The starting design was a 93-residue minibinder, modelled with its second and third helices lying against an MPN domain-containing protein from Sphingomonadales.

Target sequence: MQVMLSSALHAQMLALAEVAHPHECCGLLFGDDGAIRRMQPVANVSDTPDRAFEIDPAALIAAERAMRQGGERLIGHYHSHPNGRAEPSPCDAASAAADGRLWLVIAGRAITGWRAQSAGALLGRFDPVDLVLAD

Starting binder sequence: SDKYDKYMKKIKKLMKKAEALGPDSSQSKVLMWILGNGEDVVNRLMEKEKKGEENKEEDEKAEREVELVIKVAMSLLPQFKKRYEKDKALENR

This is the structural model for those sequences.
Amino acid sequence: MQVMLSSALHAQMLALAEVAHPHECCGLLFGDDGAIRRMQPVANVSDTPDRAFEIDPAALIAAERAMRQGGERLIGHYHSHPNGRAEPSPCDAASAAADGRLWLVIAGRAITGWRAQSAGALLGRFDPVDLVLAD
Amino acid sequence: SDKYDKYMKKIKKLMKKAEALGPDSSQSKVLMWILGNGEDVVNRLMEKEKKGEENKEEDEKAEREVELVIKVAMSLLPQFKKRYEKDKALENR
Repeated sequence: MQVMLSSALHAQMLALAEVAHPHECCGLLFGDDGAIRRMQPVANVSDTPDRAFEIDPAALIAAERAMRQGGERLIGHYHSHPNGRAEPSPCDAASAAADGRLWLVIAGRAITGWRAQSAGALLGRFDPVDLVLAD
Repeated sequence: SDKYDKYMKKIKKLMKKAEALGPDSSQSKVLMWILGNGEDVVNRLMEKEKKGEENKEEDEKAEREVELVIKVAMSLLPQFKKRYEKDKALENR
């Protein structure tokens, strides 16, 4: 399964993770089933931002409102792992709904993609996605 | 040095622009967090300079980190301003 993103978006995610270090950064992803078309950085409101993320609820509410009014489709989110682990954590798996949404994990210079599924290969939740750079 | 003073002035100017998006907004929070990290690096560079503890390789790396912070913040600010204005318009409907 392939999901496309531009090299510009890929570079922006890496830059955001770098400037946020040692905290986890996070943001929303918009597009369709085959392509990430836009990213929106959001505040990480976790009490422990060095090892966890929580997307600012105001950003989620605004994205939901915009989508209902004919705006962009929210397809998932990204977050970074300052510890360098380029896979979803057990904590990520415990928090994830089996909703088919996209989870991008940024670690160092790597970005990996995952879909949240009811019986996913990783931690019983996540199936890998092939992220393809396309301009 | 003049370079570090210029970095700090740029960061402070961008912070004021971020606060104009509503200091409690998600957009302002993201920008203030990123710019705060950059401010911390500049303060550490200035402190090293005052102590005579300059290290060319380390300082150049830190300077590139500050420049990246400024570049990222400058890239985000117009996007966040447009998003903020759009969200306010939808909220009033």

All structures and binding outcomes described here were computed, not measured.

On binder helix 2, V30 rested on the target's P41, V42 and A43, K29 formed a salt bridge with target D56, and W33 lay against target A20 and H23. The binder's I34, L68, V69 and V72 gathered around target V19, whose backbone made a hydrogen bond with binder N37. Further along helix 3, L76 and F80 met target P41, and L90 reached target A66. Each step below made one substitution in the running best.

## Step 1: F80I

The variant with F to I at position 80 was set against the starting design, and its predicted binding was inferior. F80 had rested on target P41, a pairing that suits an aromatic ring. The isoleucine variant could not be placed reliably, so the structural cause remained uncertain. F80 stayed.

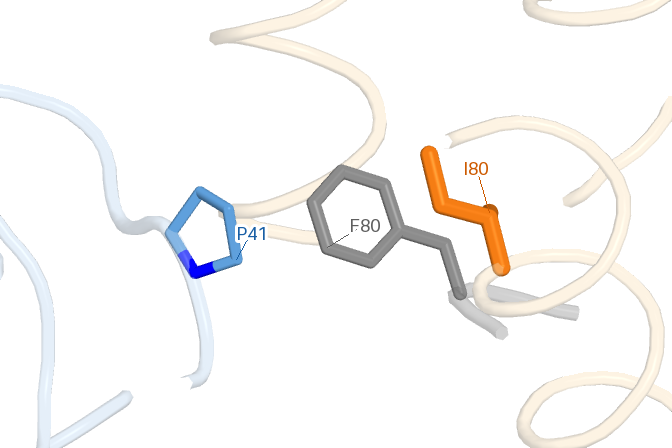
F to I at position 80 beside target P41, with the old side chain in gray, the new one in orange and the target in blue. Here and below, any dashes link polar atoms that lie close in one sampled model; a bond that most other predictions lack is treated as absent in the text.

## Step 2: R83L

Predicted affinity after R to L at position 83 stood far above that of the running best. On helix 3, R83 had formed a salt bridge with target E72 but also sat near the positive charge of target R38. Leucine settled against target Q40 instead. Relief from repulsion, together with the new packing, probably outweighed the lost bridge. L83 was carried forward.

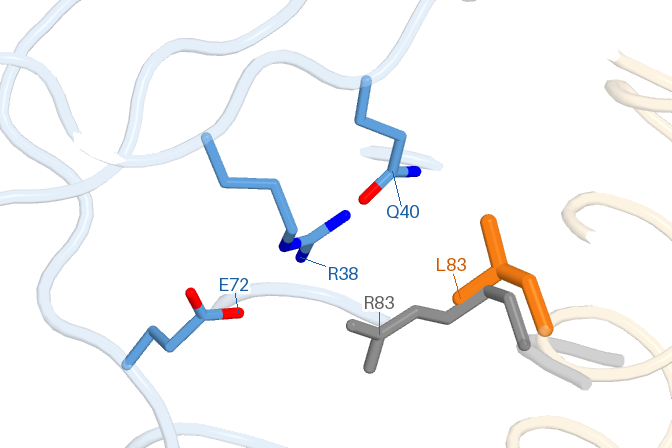
R to L at position 83, with target R38, Q40 and E72.

## Step 3: W33Q

With W to Q at position 33, the complex was expected to be more stable. Tryptophan had covered target A20 and H23 and hydrogen-bonded to H23, whereas glutamine only grazed target A43 and N44. Binder S26 also lost a hydrogen bond to the backbone of target A43. These contacts did not explain the gain, but Q33 joined L83 in the running best.

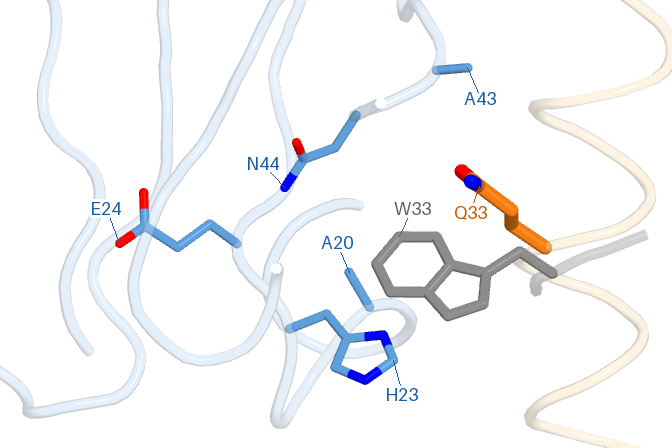
W to Q at position 33, among target A20, H23, A43 and N44.

## Step 4: N37M

Set against the running best, the variant with N to M at position 37 was predicted to bind far more weakly. The asparagine amide had hydrogen-bonded to the backbone of target V19, a role methionine cannot readily fill. That loss was a plausible cause, though there was no dependable model of the new complex to confirm it. N37 was kept.

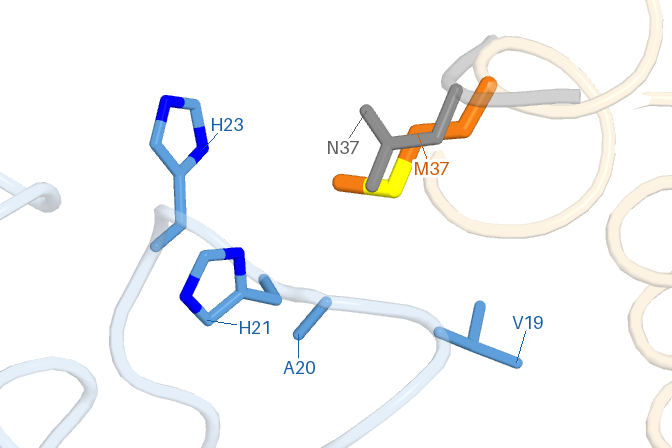
N to M at position 37, near target V19, A20, H21 and H23.

## Step 5: F80W

Computed affinity after F to W at position 80 fell below that of the running best. Both rings lay against target P41, so the contacts alone did not account for the drop. The larger indole may have fitted this spot less comfortably. Phenylalanine remained.

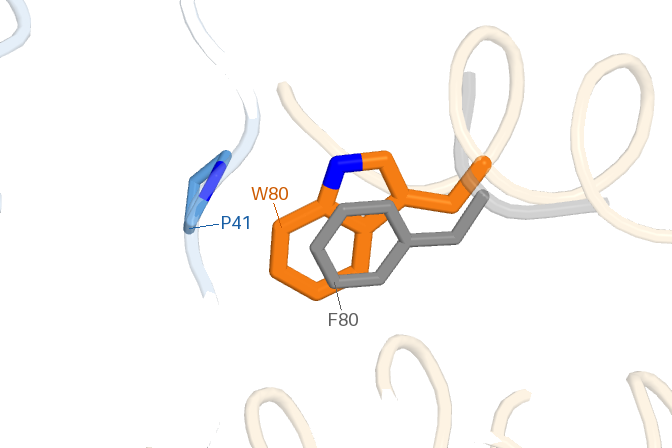
F to W at position 80, next to target P41.

## Step 6: Q33S

Once the binder acquired Q to S at position 33, the modelled complex was about as stable as before. Glutamine had only brushed target A43 and N44, and the shorter serine made no lasting contact. This suggested that those light touches contributed little, and that the earlier gain here came mainly from removing tryptophan. Q33 was retained.

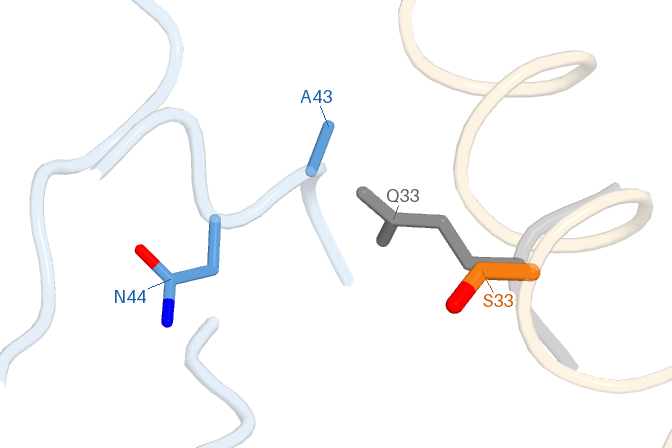
Q to S at position 33, with target A43 and N44.

## Step 7: F80Y

The variant with F to Y at position 80 was compared with the running best, and its predicted binding was far inferior. Tyrosine kept the packing on target P41 and added a hydrogen bond to its backbone, so the contacts offered no clear explanation. One possibility was that taking the hydroxyl out of water cost more than the bond repaid. F80 stayed.

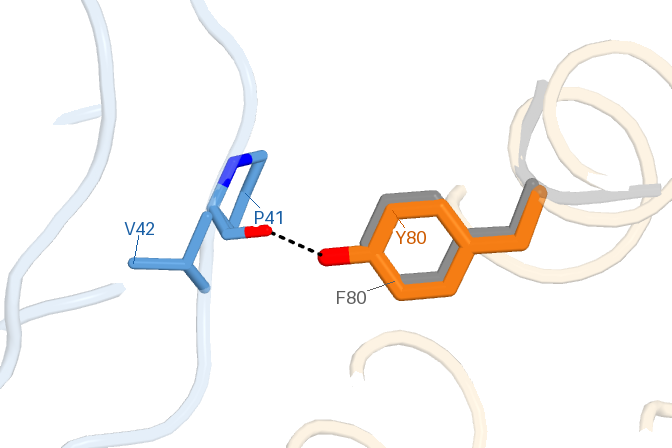
F to Y at position 80, beside target P41 and V42.

## Step 8: E91F

Predicted affinity after E to F at position 91 stood roughly level with that of the running best. Near the end of helix 3, E91 had made only glancing contact with target R65, and phenylalanine found no consistent partner. A hydrophobic ring presumably had little to offer without a surface to cover. E91 was kept.

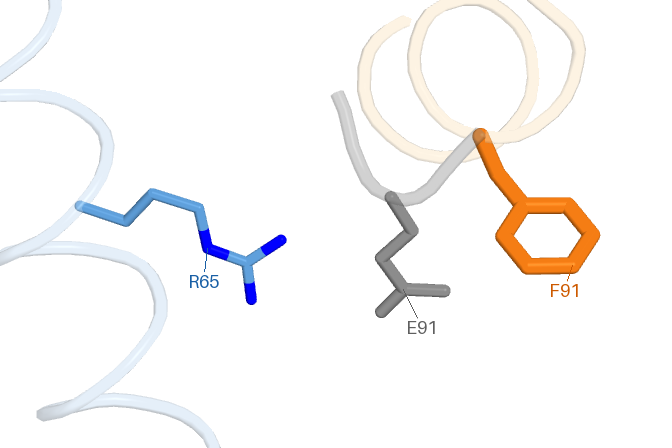
E to F at position 91, with target R65.

## Step 9: D87R

With D to R at position 87, the complex was expected to be much less stable. D87, on helix 3, had lightly touched target A62 and R65, while arginine held no steady contact. Binder L90 also came away from target A66, although binder S26 regained its bond to the backbone of target A43. Placing a positive charge near target R65 may have disturbed this end of the interface. The substitution was dropped.

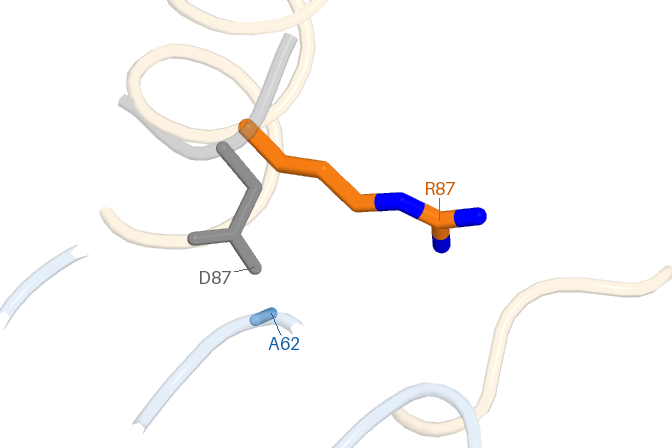
D to R at position 87, near target A62.

## Step 10: E65K

Against the running best, the variant with E to K at position 65 showed superior predicted binding. The glutamate on helix 3 had no regular partner on the target. Lysine lay along target V19 and hydrogen-bonded to the backbone of target H21, a site that seemed to suit its long hydrocarbon stem and terminal amine. Elsewhere, binder Q33 gained packing on target A43 and binder L68 on target A15, while binder V72 left V19. K65 was carried forward with Q33 and L83.

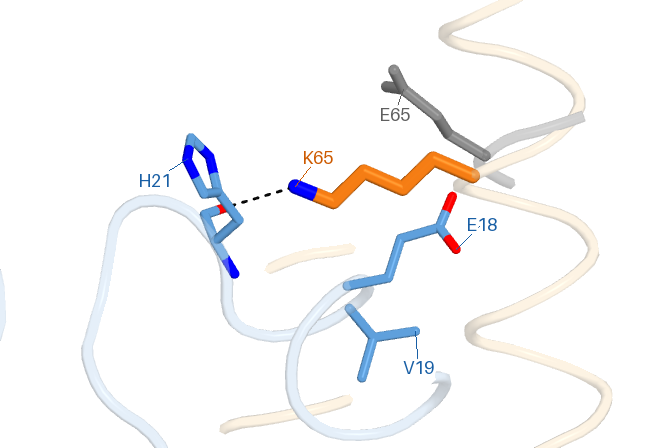
E to K at position 65, with target E18, V19 and H21.

## Step 11: F80V

Computed affinity after F to V at position 80 was about level with that of the running best. Valine gave up the contact with target P41, and binder S26 lost a hydrogen bond to target D56. The ring therefore appeared dispensable, at least with K65 present. The contacts did not reveal why valine was tolerated when isoleucine, in an earlier background, was not. F80 remained.

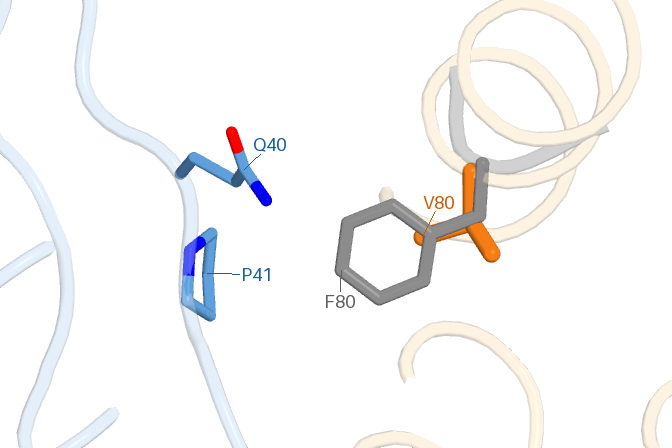
F to V at position 80, beside target Q40 and P41.

## Step 12: D87E

When the binder took on D to E at position 87, the predicted stability of the complex hardly changed. The longer glutamate rested on target A62, which aspartate had only skimmed. Read alongside the arginine result, this suggested that charge mattered more here than exact reach. D87 stayed.

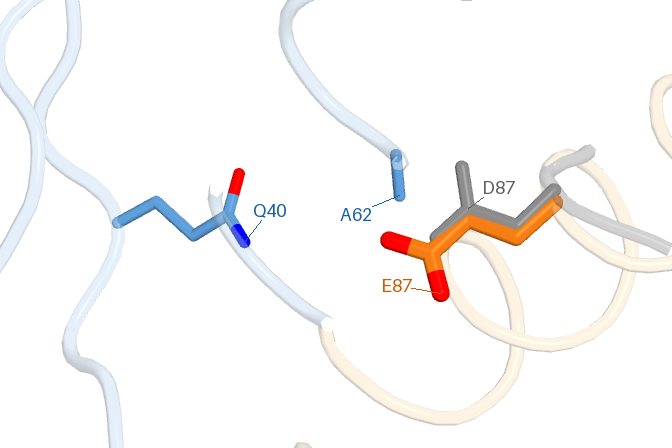
D to E at position 87, with target Q40 and A62.

## Step 13: L68Y

The variant with L to Y at position 68 was set against the running best, and its modelled binding was inferior. Tyrosine covered target A15, E18 and V19, just as leucine had. Binder V72 returned to V19, but binder L76 lost target P41 and binder S26 lost its bond to target D56. The bulkier ring may have shifted the binder at the expense of distant contacts. L68 was kept.

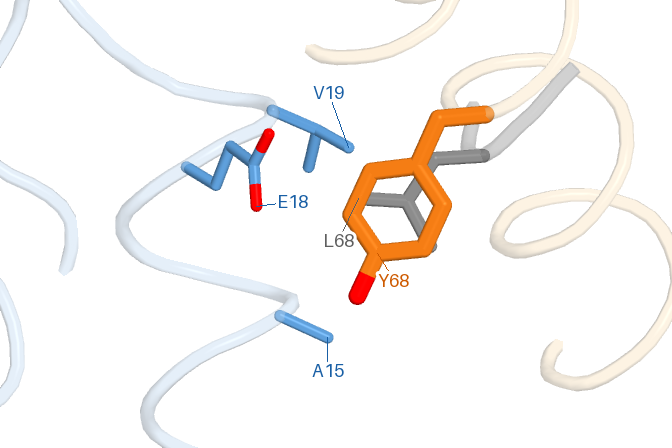
L to Y at position 68, against target A15, E18 and V19.

## Step 14: I34V

Expected affinity after I to V at position 34 stood about level with that of the running best. Both branched side chains reached from helix 2 to target V19, so the extra carbon of isoleucine seemed to add little. I34 was retained.

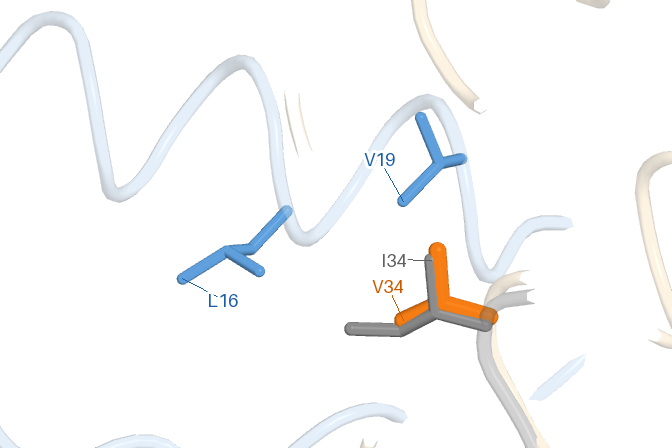
I to V at position 34, near target L16 and V19.

## Step 15: V30F

With V to F at position 30, the complex was predicted to be about as stable as before. Phenylalanine preserved the contacts with target P41, V42 and A43 and extended to target L16. There was apparently room for a larger nonpolar group, but no clear reward for filling it. V30 stayed.

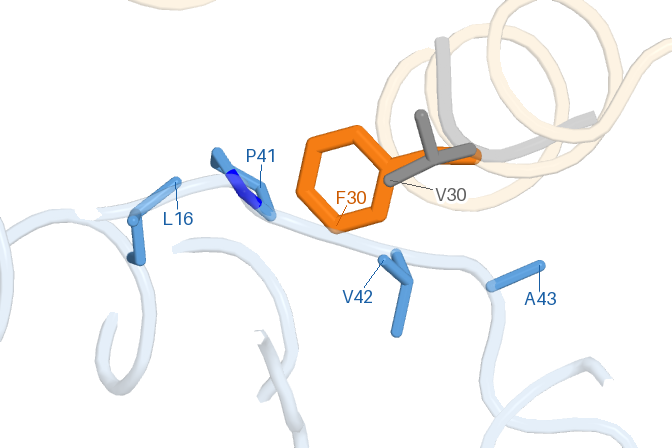
V to F at position 30, among target L16, P41, V42 and A43.

## Step 16: V30H

Compared with the running best, the variant with V to H at position 30 had weaker predicted binding. Histidine also lay on target P41, V42 and A43, and it added hydrogen bonds to the backbone of P41 and V42. Since phenylalanine had fitted, size was an unlikely cause, and the cost of burying a polar ring was more plausible. Valine was kept.

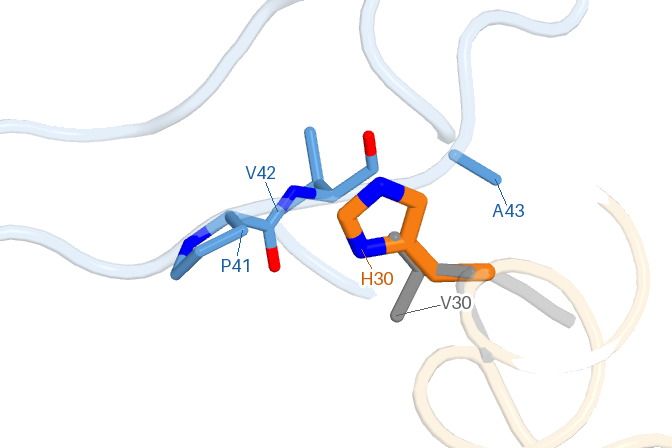
V to H at position 30, with target P41, V42 and A43.

## Step 17: L76I

Predicted affinity after L to I at position 76 roughly matched that of the running best. Leucine had rested on target P41, while isoleucine only grazed target Q12 and P41. Binder V72 picked up target L16, which may have offset the looser fit. L76 remained.

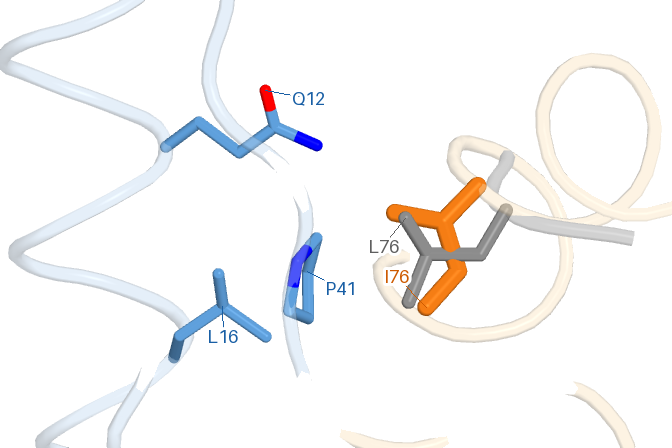
L to I at position 76, near target Q12, L16 and P41.

## What the target wanted

The best design overall carried W to Q at position 33, E to K at position 65 and R to L at position 83. Its predicted binding was far better than that of the start, and its interface was modelled with confidence.

Final binder sequence: SDKYDKYMKKIKKLMKKAEALGPDSSQSKVLMQILGNGEDVVNRLMEKEKKGEENKEEDEKAERKVELVIKVAMSLLPQFKKLYEKDKALENR

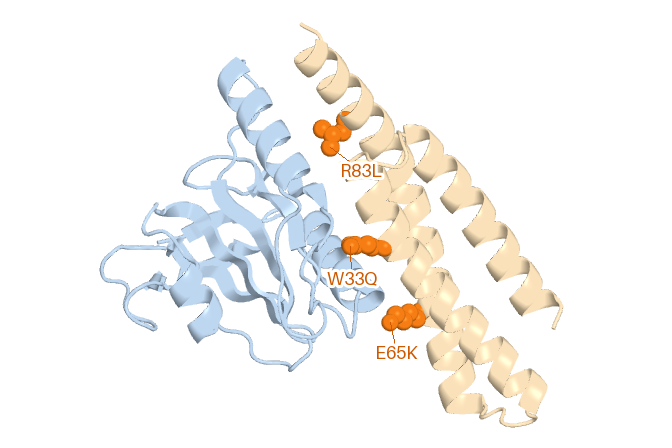
The whole final complex, with the target in pale blue, the binder in pale orange and the side chains that differ from the start as orange spheres.

The predictions favored a binder that covered the target's V19 and its P41 to A43 stretch with mostly nonpolar side chains. Around V19, that meant binder I34, L68 and V69, with valine tolerated at 34 and tyrosine disfavored at 68. Around P41, it meant valine or phenylalanine at binder position 30, leucine or isoleucine at 76, and phenylalanine at 80, where valine was the only replacement tried that held level.

Polar groups were favored at binder N37 and K65, which reached the target backbone at V19 and H21. In the final model, binder S26 and K29 also engaged target D56, and binder L90, E91 and R93 met target A66, R65 and Q69, though of these only position 91 was varied. Position 33 did better with a modest polar side chain than with tryptophan, position 83 with leucine than with arginine, and position 87 with an acidic residue.

The predictions argued against positive charge near target R38 or R65, against methionine in place of binder N37, and against histidine at 30 or tyrosine, tryptophan or isoleucine at 80. Beside target P41, the variants that gained a backbone hydrogen bond through a polar ring were predicted to bind less well than those that kept the nonpolar residue.